# A nanobody against Toxoplasma gondii catalase

The target, from Toxoplasma gondii catalase: MYNQNSIDWFPPHFFRQDFEQPGNFYRTVLSEPEREALIGNIAEHLRQARRDIQERQVKIFYKCDPEYGERVARAIGLPTAACYPAKM

The starting nanobody: EVQLVESGGGLVQAGGFLRLSCELRGSSVLLNPMAWFRQAPGKEREFVAGMFFYTTYAEFVKGRFTISRDNAKSTVYLQMSSLKPEDTAIYFCARSSRPFFGYMSLSDFYWGRGTQVTVSS

Folding the sequences together gives this model.
Amino acid sequence: MYNQNSIDWFPPHFFRQDFEQPGNFYRTVLSEPEREALIGNIAEHLRQARRDIQERQVKIFYKCDPEYGERVARAIGLPTAACYPAKM
Amino acid sequence: EVQLVESGGGLVQAGGFLRLSCELRGSSVLLNPMAWFRQAPGKEREFVAGMFFYTTYAEFVKGRFTISRDNAKSTVYLQMSSLKPEDTAIYFCARSSRPFFGYMSLSDFYWGRGTQVTVSS
């Protein structure tokens, strides 16, 4: 849909270079109870997505913060290895 | 049940200020992607500002509007300044059900009822 705000309000160009802001949000803005609640909310919705989307998302969360990515992976039932770049 | 309640709209003179409020009931504004959209008569609904991991503004805002939140009140605000007649529209608060990265379309949002903003010349 070209004429609604169909472009990501997190634009792809912007995302390529800015994992630090979401990482700082996780580490410093959220308290631990809020982190746990956010992980639960992410997992509730992300479990409904296709496996390839889930794998892409956990890698993005991991780039923001390793703990963040691993917690999301565990919460959706993916092995934490899914967070890591592919190995030879 | 998650609900959105907008308020703060009204009639204001050009160059004026207005603050819109959106209370999120049933969840926290810290845990949900929140956004403001607007729709002028005869036009499509358009993105104004968003807040979650980032704050994001549409290009037309050009520093005139600021989105913020008060977690204790579960409320997001849109502080509007230097208002112009072309800012006249119904302003909608929106919550996304997708608390992760990537592309969102209008169908990914739950919408408030909207609050009318009218800017007179």

The site is largely helical, with hydrophobic target residues such as F25, L38 and F61 among polar ones such as E34, N41, H45 and Q57. It also includes a loop near the start of the target sequence. All structures and changes in binding here come from prediction, not measurement.

Numbering runs sequentially along each chain rather than following an antibody scheme, and residues belong to the binder unless marked as the target's. Each candidate is made from, and compared with, the working design, meaning the best so far.

## The target's loop and helical face

Per the model, P33→H, T56→V, M104→F and L106→E together probably leave recognition of the target intact. Position 33 stops touching target W9, and valine cannot keep threonine's hydrogen bond to that residue's backbone. F104 retains target W9 and adds target F10, while E106 stays peripheral. Gains and losses may cancel, and nothing is carried forward.

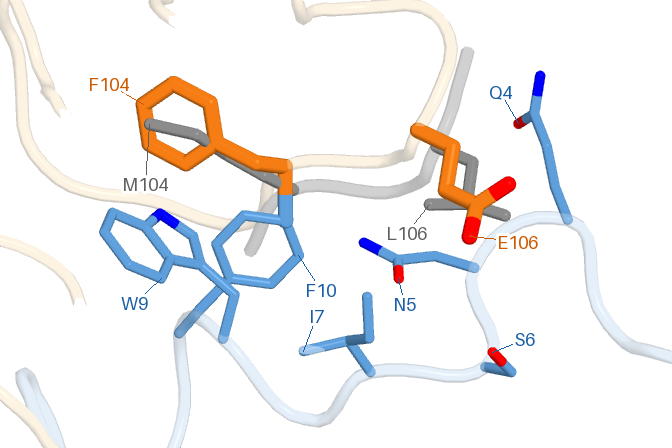
M104→F and L106→E near target S6, I7, W9 and F10, with old side chains gray, new ones orange and target residues blue. In every panel, a dashed line is a polar contact in that particular model; the text follows the consensus of the predictions, so the two can differ.

According to the prediction, F101→M makes the binder worse at holding the target. In CDR3, the third binding loop, F101 lies against target P22, I60, F61 and C64, and its backbone hydrogen-bonds to target Q57. The methionine variant cannot be placed reliably, but a flexible chain plausibly fills this hydrophobic patch less well than a ring.

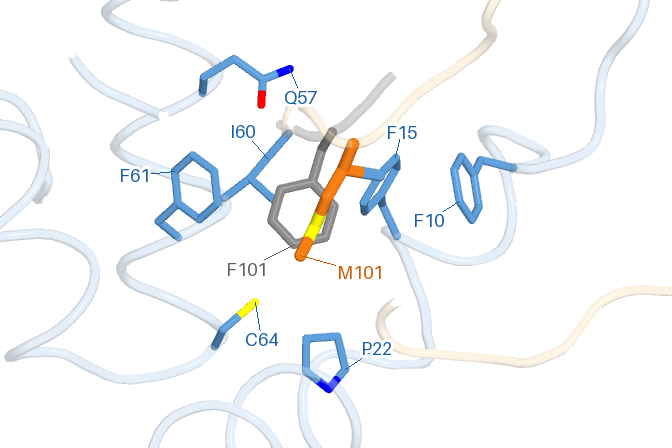
F101→M among target P22, Q57, I60, F61 and C64.

Predicted affinity following G50→A, F52→D, P99→V and Y103→D falls far below that of the working design. Originally F52 meets target F10 and L38, P99 meets target N41, I42 and H45, and Y103 lies along the target's loop. No dependable complex emerges afterward. Burying aspartate beside hydrophobic residues could be costly, though no substitution is isolated.

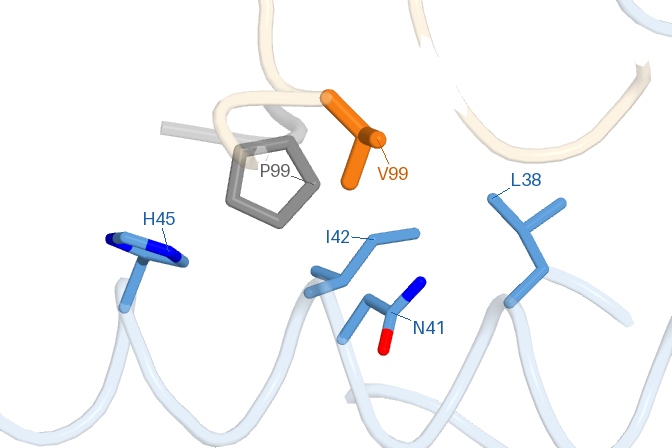
P99→V beside target L38, N41, I42 and H45.

In silico, L31→T should lower affinity greatly. This CDR1 leucine rests on target A37 and L38, with a backbone hydrogen bond to target N41. The variant's placement is uncertain, but threonine, being shorter and more polar, probably covers that surface poorly. The starting sequence remains the working design.

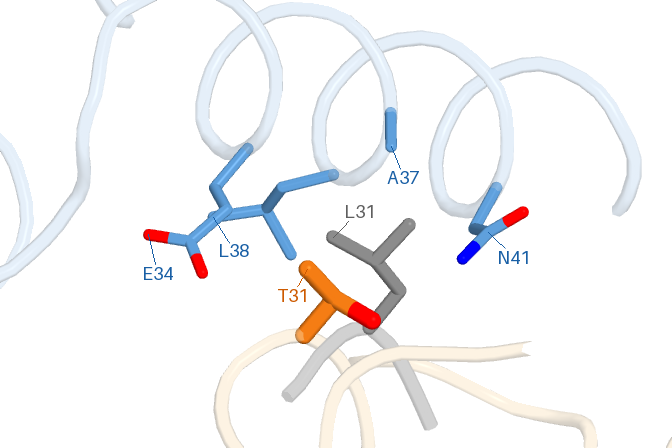
L31→T near target E34, A37, L38 and N41.

Per the model, L30→R, P33→R, G50→S and F100→Y together probably enhance recognition of the target. R30 gives up target F25 but forms a salt bridge with target E34 and a hydrogen bond to the backbone of target V29. R33 and S50 have no lasting contacts, and Y100 keeps phenylalanine's partners, target H45, L46, Q57 and F61. The credit cannot be divided here, and all four enter the working design.

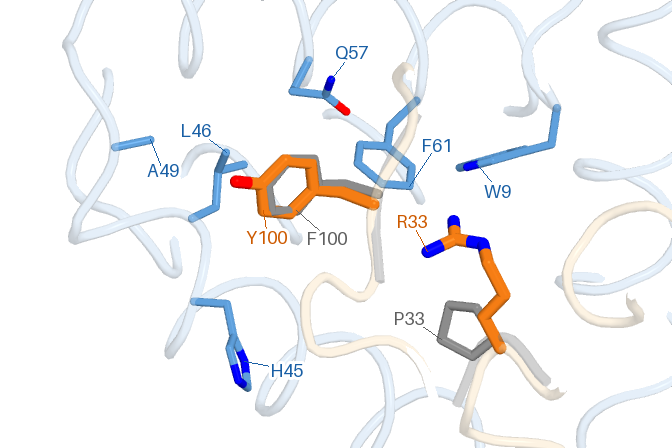
F100→Y and P33→R with target W9, H45, L46, Q57 and F61.

According to the prediction, L31→Y, P99→G, F101→Y and L106→I make the binder much worse at holding the target. L31, P99 and F101 all touch the target's helices beforehand, and the variant finds no convincing fit. Added bulk, a looser backbone or a buried hydroxyl could each contribute.

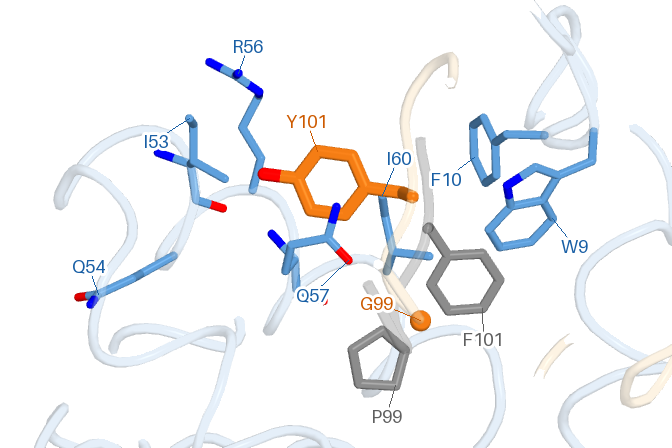
F101→Y and P99→G, with the variant laid onto the earlier design's pose, near target W9, F10, Q57 and I60.

## The edges of the interface

Computed affinity following F109→I decreases relative to the working design. In CDR3, F109 has no persistent target contact, whereas isoleucine reaches target W9. Elsewhere, R30 loses its hydrogen bond to target V29. The local contacts do not explain the decline; perhaps the ring supports the shape of CDR3.

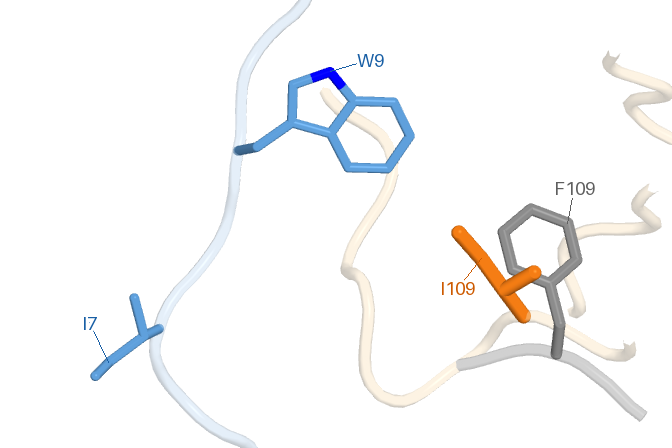
F109→I beside target I7 and W9.

In silico, the reversion R30→L should not appreciably alter affinity. The salt bridge and hydrogen bond disappear, and leucine settles against target F25 and target L30. Hydrophobic contact seems to serve about as well, suggesting that the earlier gain owes more to some part of R33, S50 and Y100. The working design keeps R30.

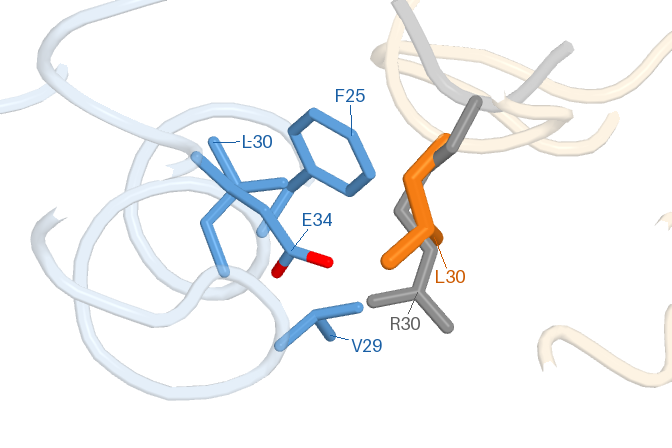
R30→L with target F25, V29, L30 and E34.

Per the model, Y54→F in CDR2 probably impairs recognition of the target. Tyrosine hydrogen-bonds to the backbone of target D18. Phenylalanine keeps target Q21 and P22 and adds target H13, but loses that bond, while F52 loses target L38. A ring without a polar group may be a poor match here.

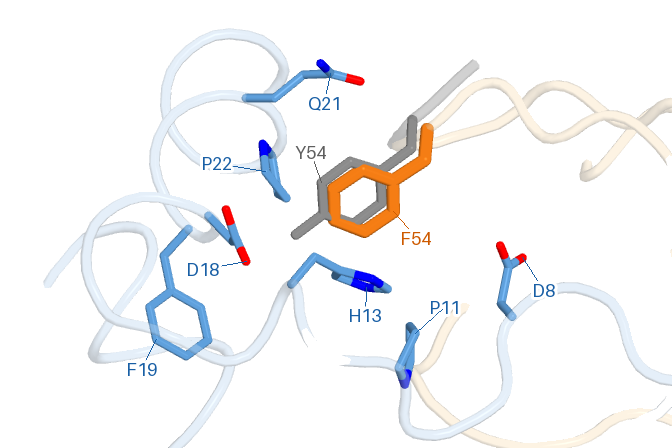
Y54→F near target H13, D18, Q21 and P22.

## CDR3 and CDR2 along the helices

According to the prediction, P99→L makes the binder better at holding the target. Proline sits against target N41, I42 and H45, whereas leucine only brushes its neighbors. Elsewhere, L31 regains its backbone bond to target N41, F52 reaches target F25 and R98 meets target H45, although F53 loses target F61. Removing proline's backbone constraint may let the loops settle differently. L99 is carried forward.

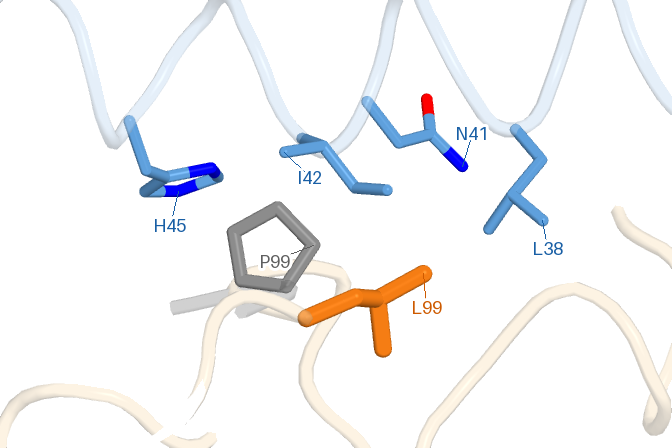
P99→L beside target L38, N41, I42 and H45.

Modelled affinity following F101→P drops steeply from that of the working design. F101 touches target F10, P22, I60, F61 and C64, and bonds through its backbone to target Q57. The variant has no trustworthy placement. Proline removes both the aromatic ring and the backbone NH, so packing and hydrogen bonding may suffer together.

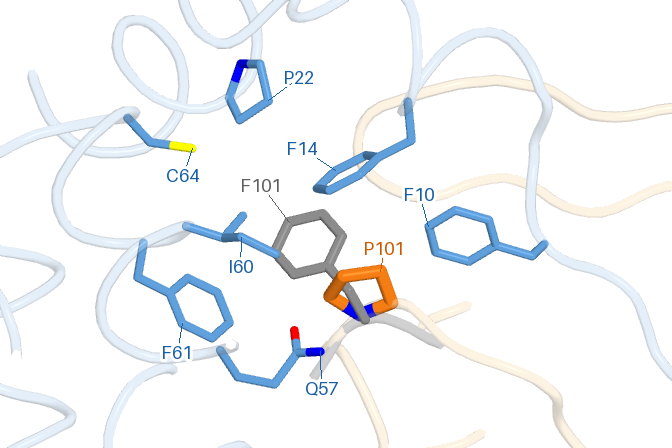
F101→P among target F10, P22, Q57, I60, F61 and C64.

In silico, Y54→N should raise affinity. By now tyrosine only grazes target F10 and Q21, without its earlier hydrogen bond. Asparagine also just grazes target Q21, while neighboring F53 gains contact with that residue. Given the phenylalanine result, a small polar side chain may suit this spot and leave F53 more room. N54 joins the working design.

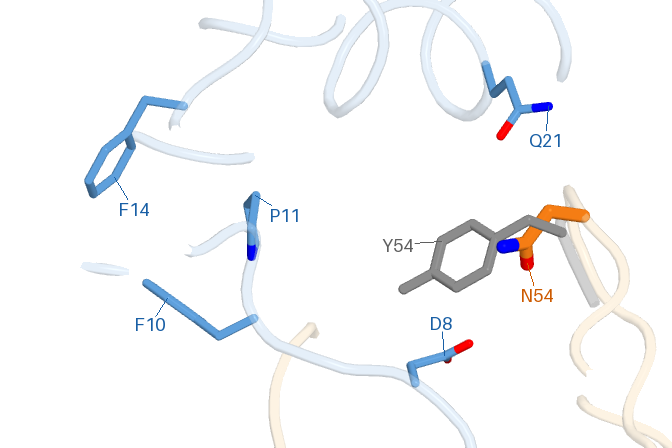
Y54→N near target F10, F14 and Q21.

Per the model, S97→E probably leaves recognition of the target intact. Both residues lie against target N41 and hydrogen-bond to target H45 through the backbone. A bond that does not use the side chain may explain the tolerance. S97 stays.

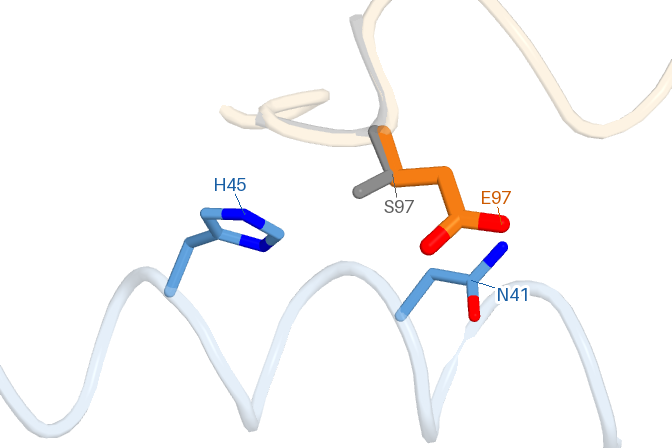
S97→E with target N41 and H45.

According to the prediction, R98→I weakens the binder's hold on the target. Either side chain contacts target H45, but L31 loses its backbone bond to target N41, even as L99 gains target L38. Isoleucine branches close to the backbone and may change how CDR3 seats the binder.

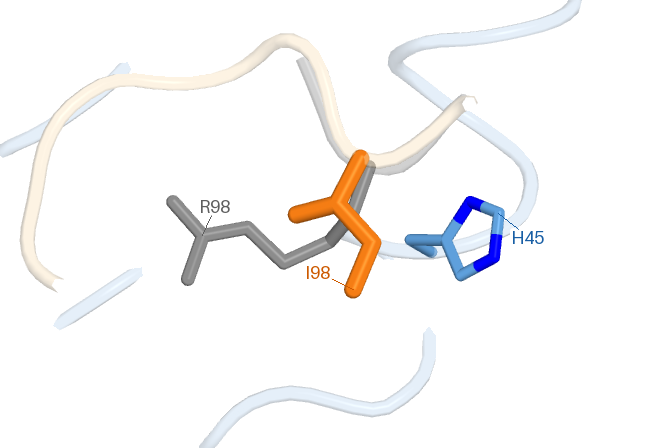
R98→I beside target H45.

Expected affinity following Y100→L decreases against the working design. Leucine keeps the hydrophobic target L46 and F61 but loses target H45 and Q57, and the bond from L31 to target N41 goes too. Phenylalanine and tyrosine both span this patch, so the breadth of an aromatic ring probably matters.

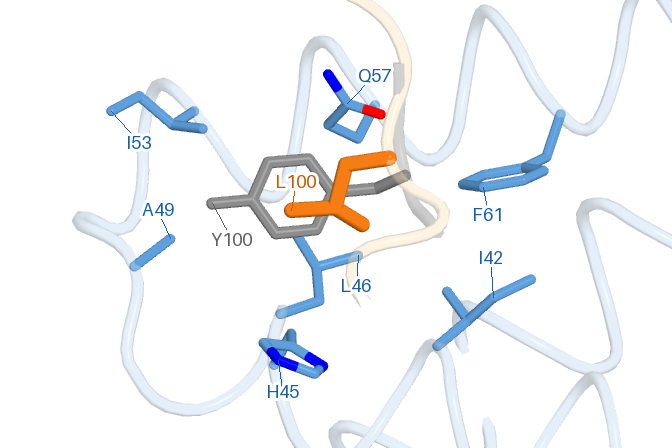
Y100→L among target H45, L46, Q57 and F61.

## Between the helices and the target's loop

In silico, N54→Y, T56→A, R98→Y and G102→W together should lower affinity sharply. Y54 remains marginal, A56 has no stable contact and Y98 retains target H45. Where glycine skims target D8 and F10, tryptophan presses on target I60. The binder shifts, with framework F37 and F47 trading target I7 for target W9. Bulk at 102 could drive this, but it is not tested alone.

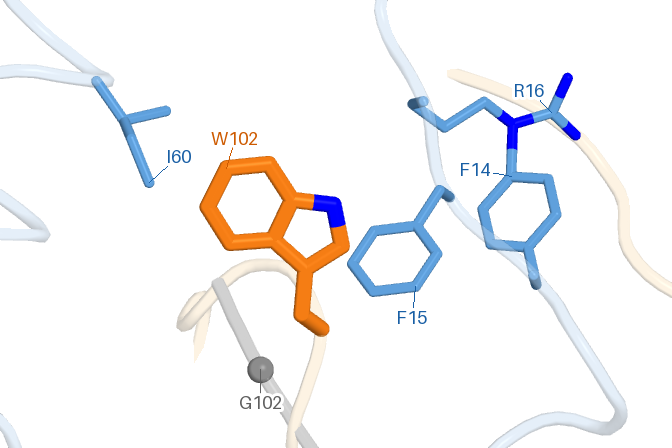
G102→W, with the old binder laid onto the new pose, near target F14, F15, R16 and I60.

Per the model, F52→L probably impairs recognition of the target severely. This CDR2 phenylalanine bridges target F25 and L38, while leucine reaches only the first. The loss is large for so modest a change in contacts, suggesting that the ring's reach and shape matter beyond its hydrophobicity.

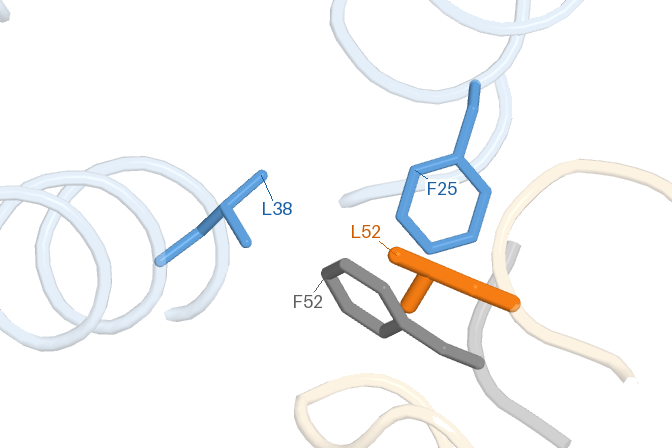
F52→L with target F25 and L38.

According to the prediction, A35→P, L99→G, F101→H and Y103→N make the binder worse at holding the target. P35 gains target I7, G99 makes only glancing contact, and N103 exchanges target Y2 for a hydrogen bond to target S6. H101 keeps the backbone bond to target Q57 but loses target P22 and C64. The backbone bonds from L31 and S97 also vanish, and these losses apparently outweigh the additions.

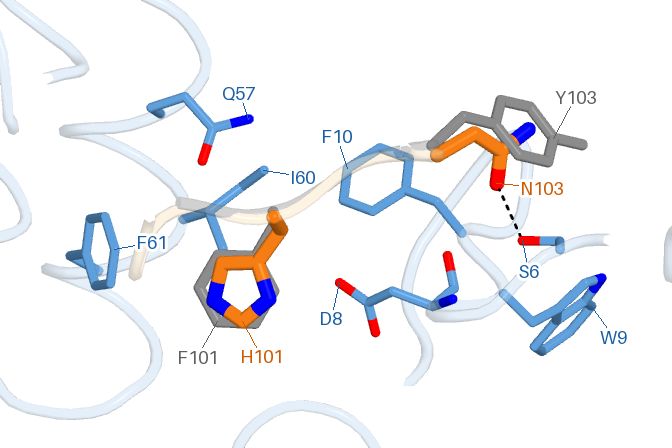
F101→H and Y103→N near target S6, F10, Q57, I60 and F61.

Predicted affinity following S50→E, F52→W, R98→V and L106→W decreases greatly. E50 finds no regular partner, W52 loses target F25, and V98 only skims target H45. W106 leaves target N5 for target W9 and a hydrogen bond to the backbone of target I7. The binder shifts and L31 loses its bond to target N41, so the new loop contacts may come at the helices' expense.

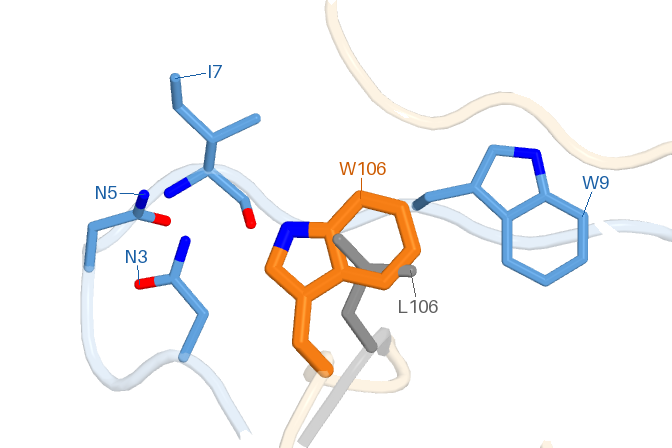
L106→W, with the old binder laid onto the new pose, near target N5, I7 and W9.

## The whole interface

The best design overall carries L30→R, P33→R, G50→S, Y54→N, P99→L and F100→Y. It is predicted to bind far better than the start, and its interface is modelled with confidence.

Its sequence: EVQLVESGGGLVQAGGFLRLSCELRGSSVRLNRMAWFRQAPGKEREFVASMFFNTTYAEFVKGRFTISRDNAKSTVYLQMSSLKPEDTAIYFCARSSRLYFGYMSLSDFYWGRGTQVTVSS

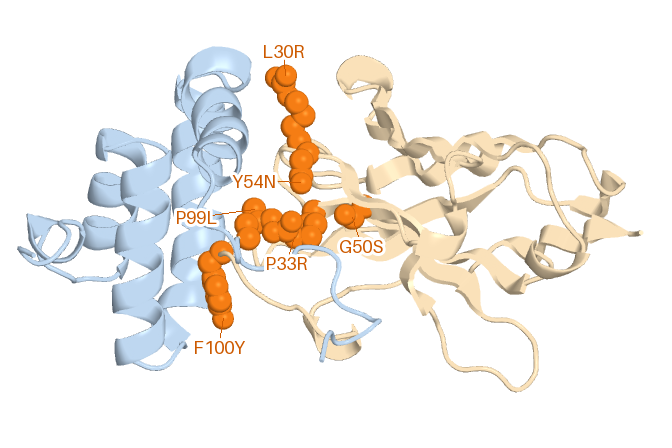
The whole final complex, with the target pale blue, the binder pale orange and side chains that differ from the start as orange spheres.

The predictions favor aromatic side chains across the target's hydrophobic helical face: phenylalanine at 52 for target F25 and L38, a ring such as tyrosine at 100 for target H45, L46, Q57 and F61, and phenylalanine at 101 for target P22, I60, F61 and C64. F53 also sits on this face but is never varied. Leucine is favored at 31, and backbone hydrogen bonds from 31, 97 and 101 reach target N41, H45 and Q57, respectively.

Around that core, the predictions prefer leucine to proline at 99, small polar asparagine at 54, and arginine at 98 and phenylalanine at 109 over isoleucine. Position 30 accepts arginine or leucine, and 97 accepts serine or glutamate.

They argue against replacing the core rings with nonaromatic side chains, shortening L31 to threonine, and combining bulky substitutions that shift the binder. A new contact is best judged by what happens to the rest of the interface.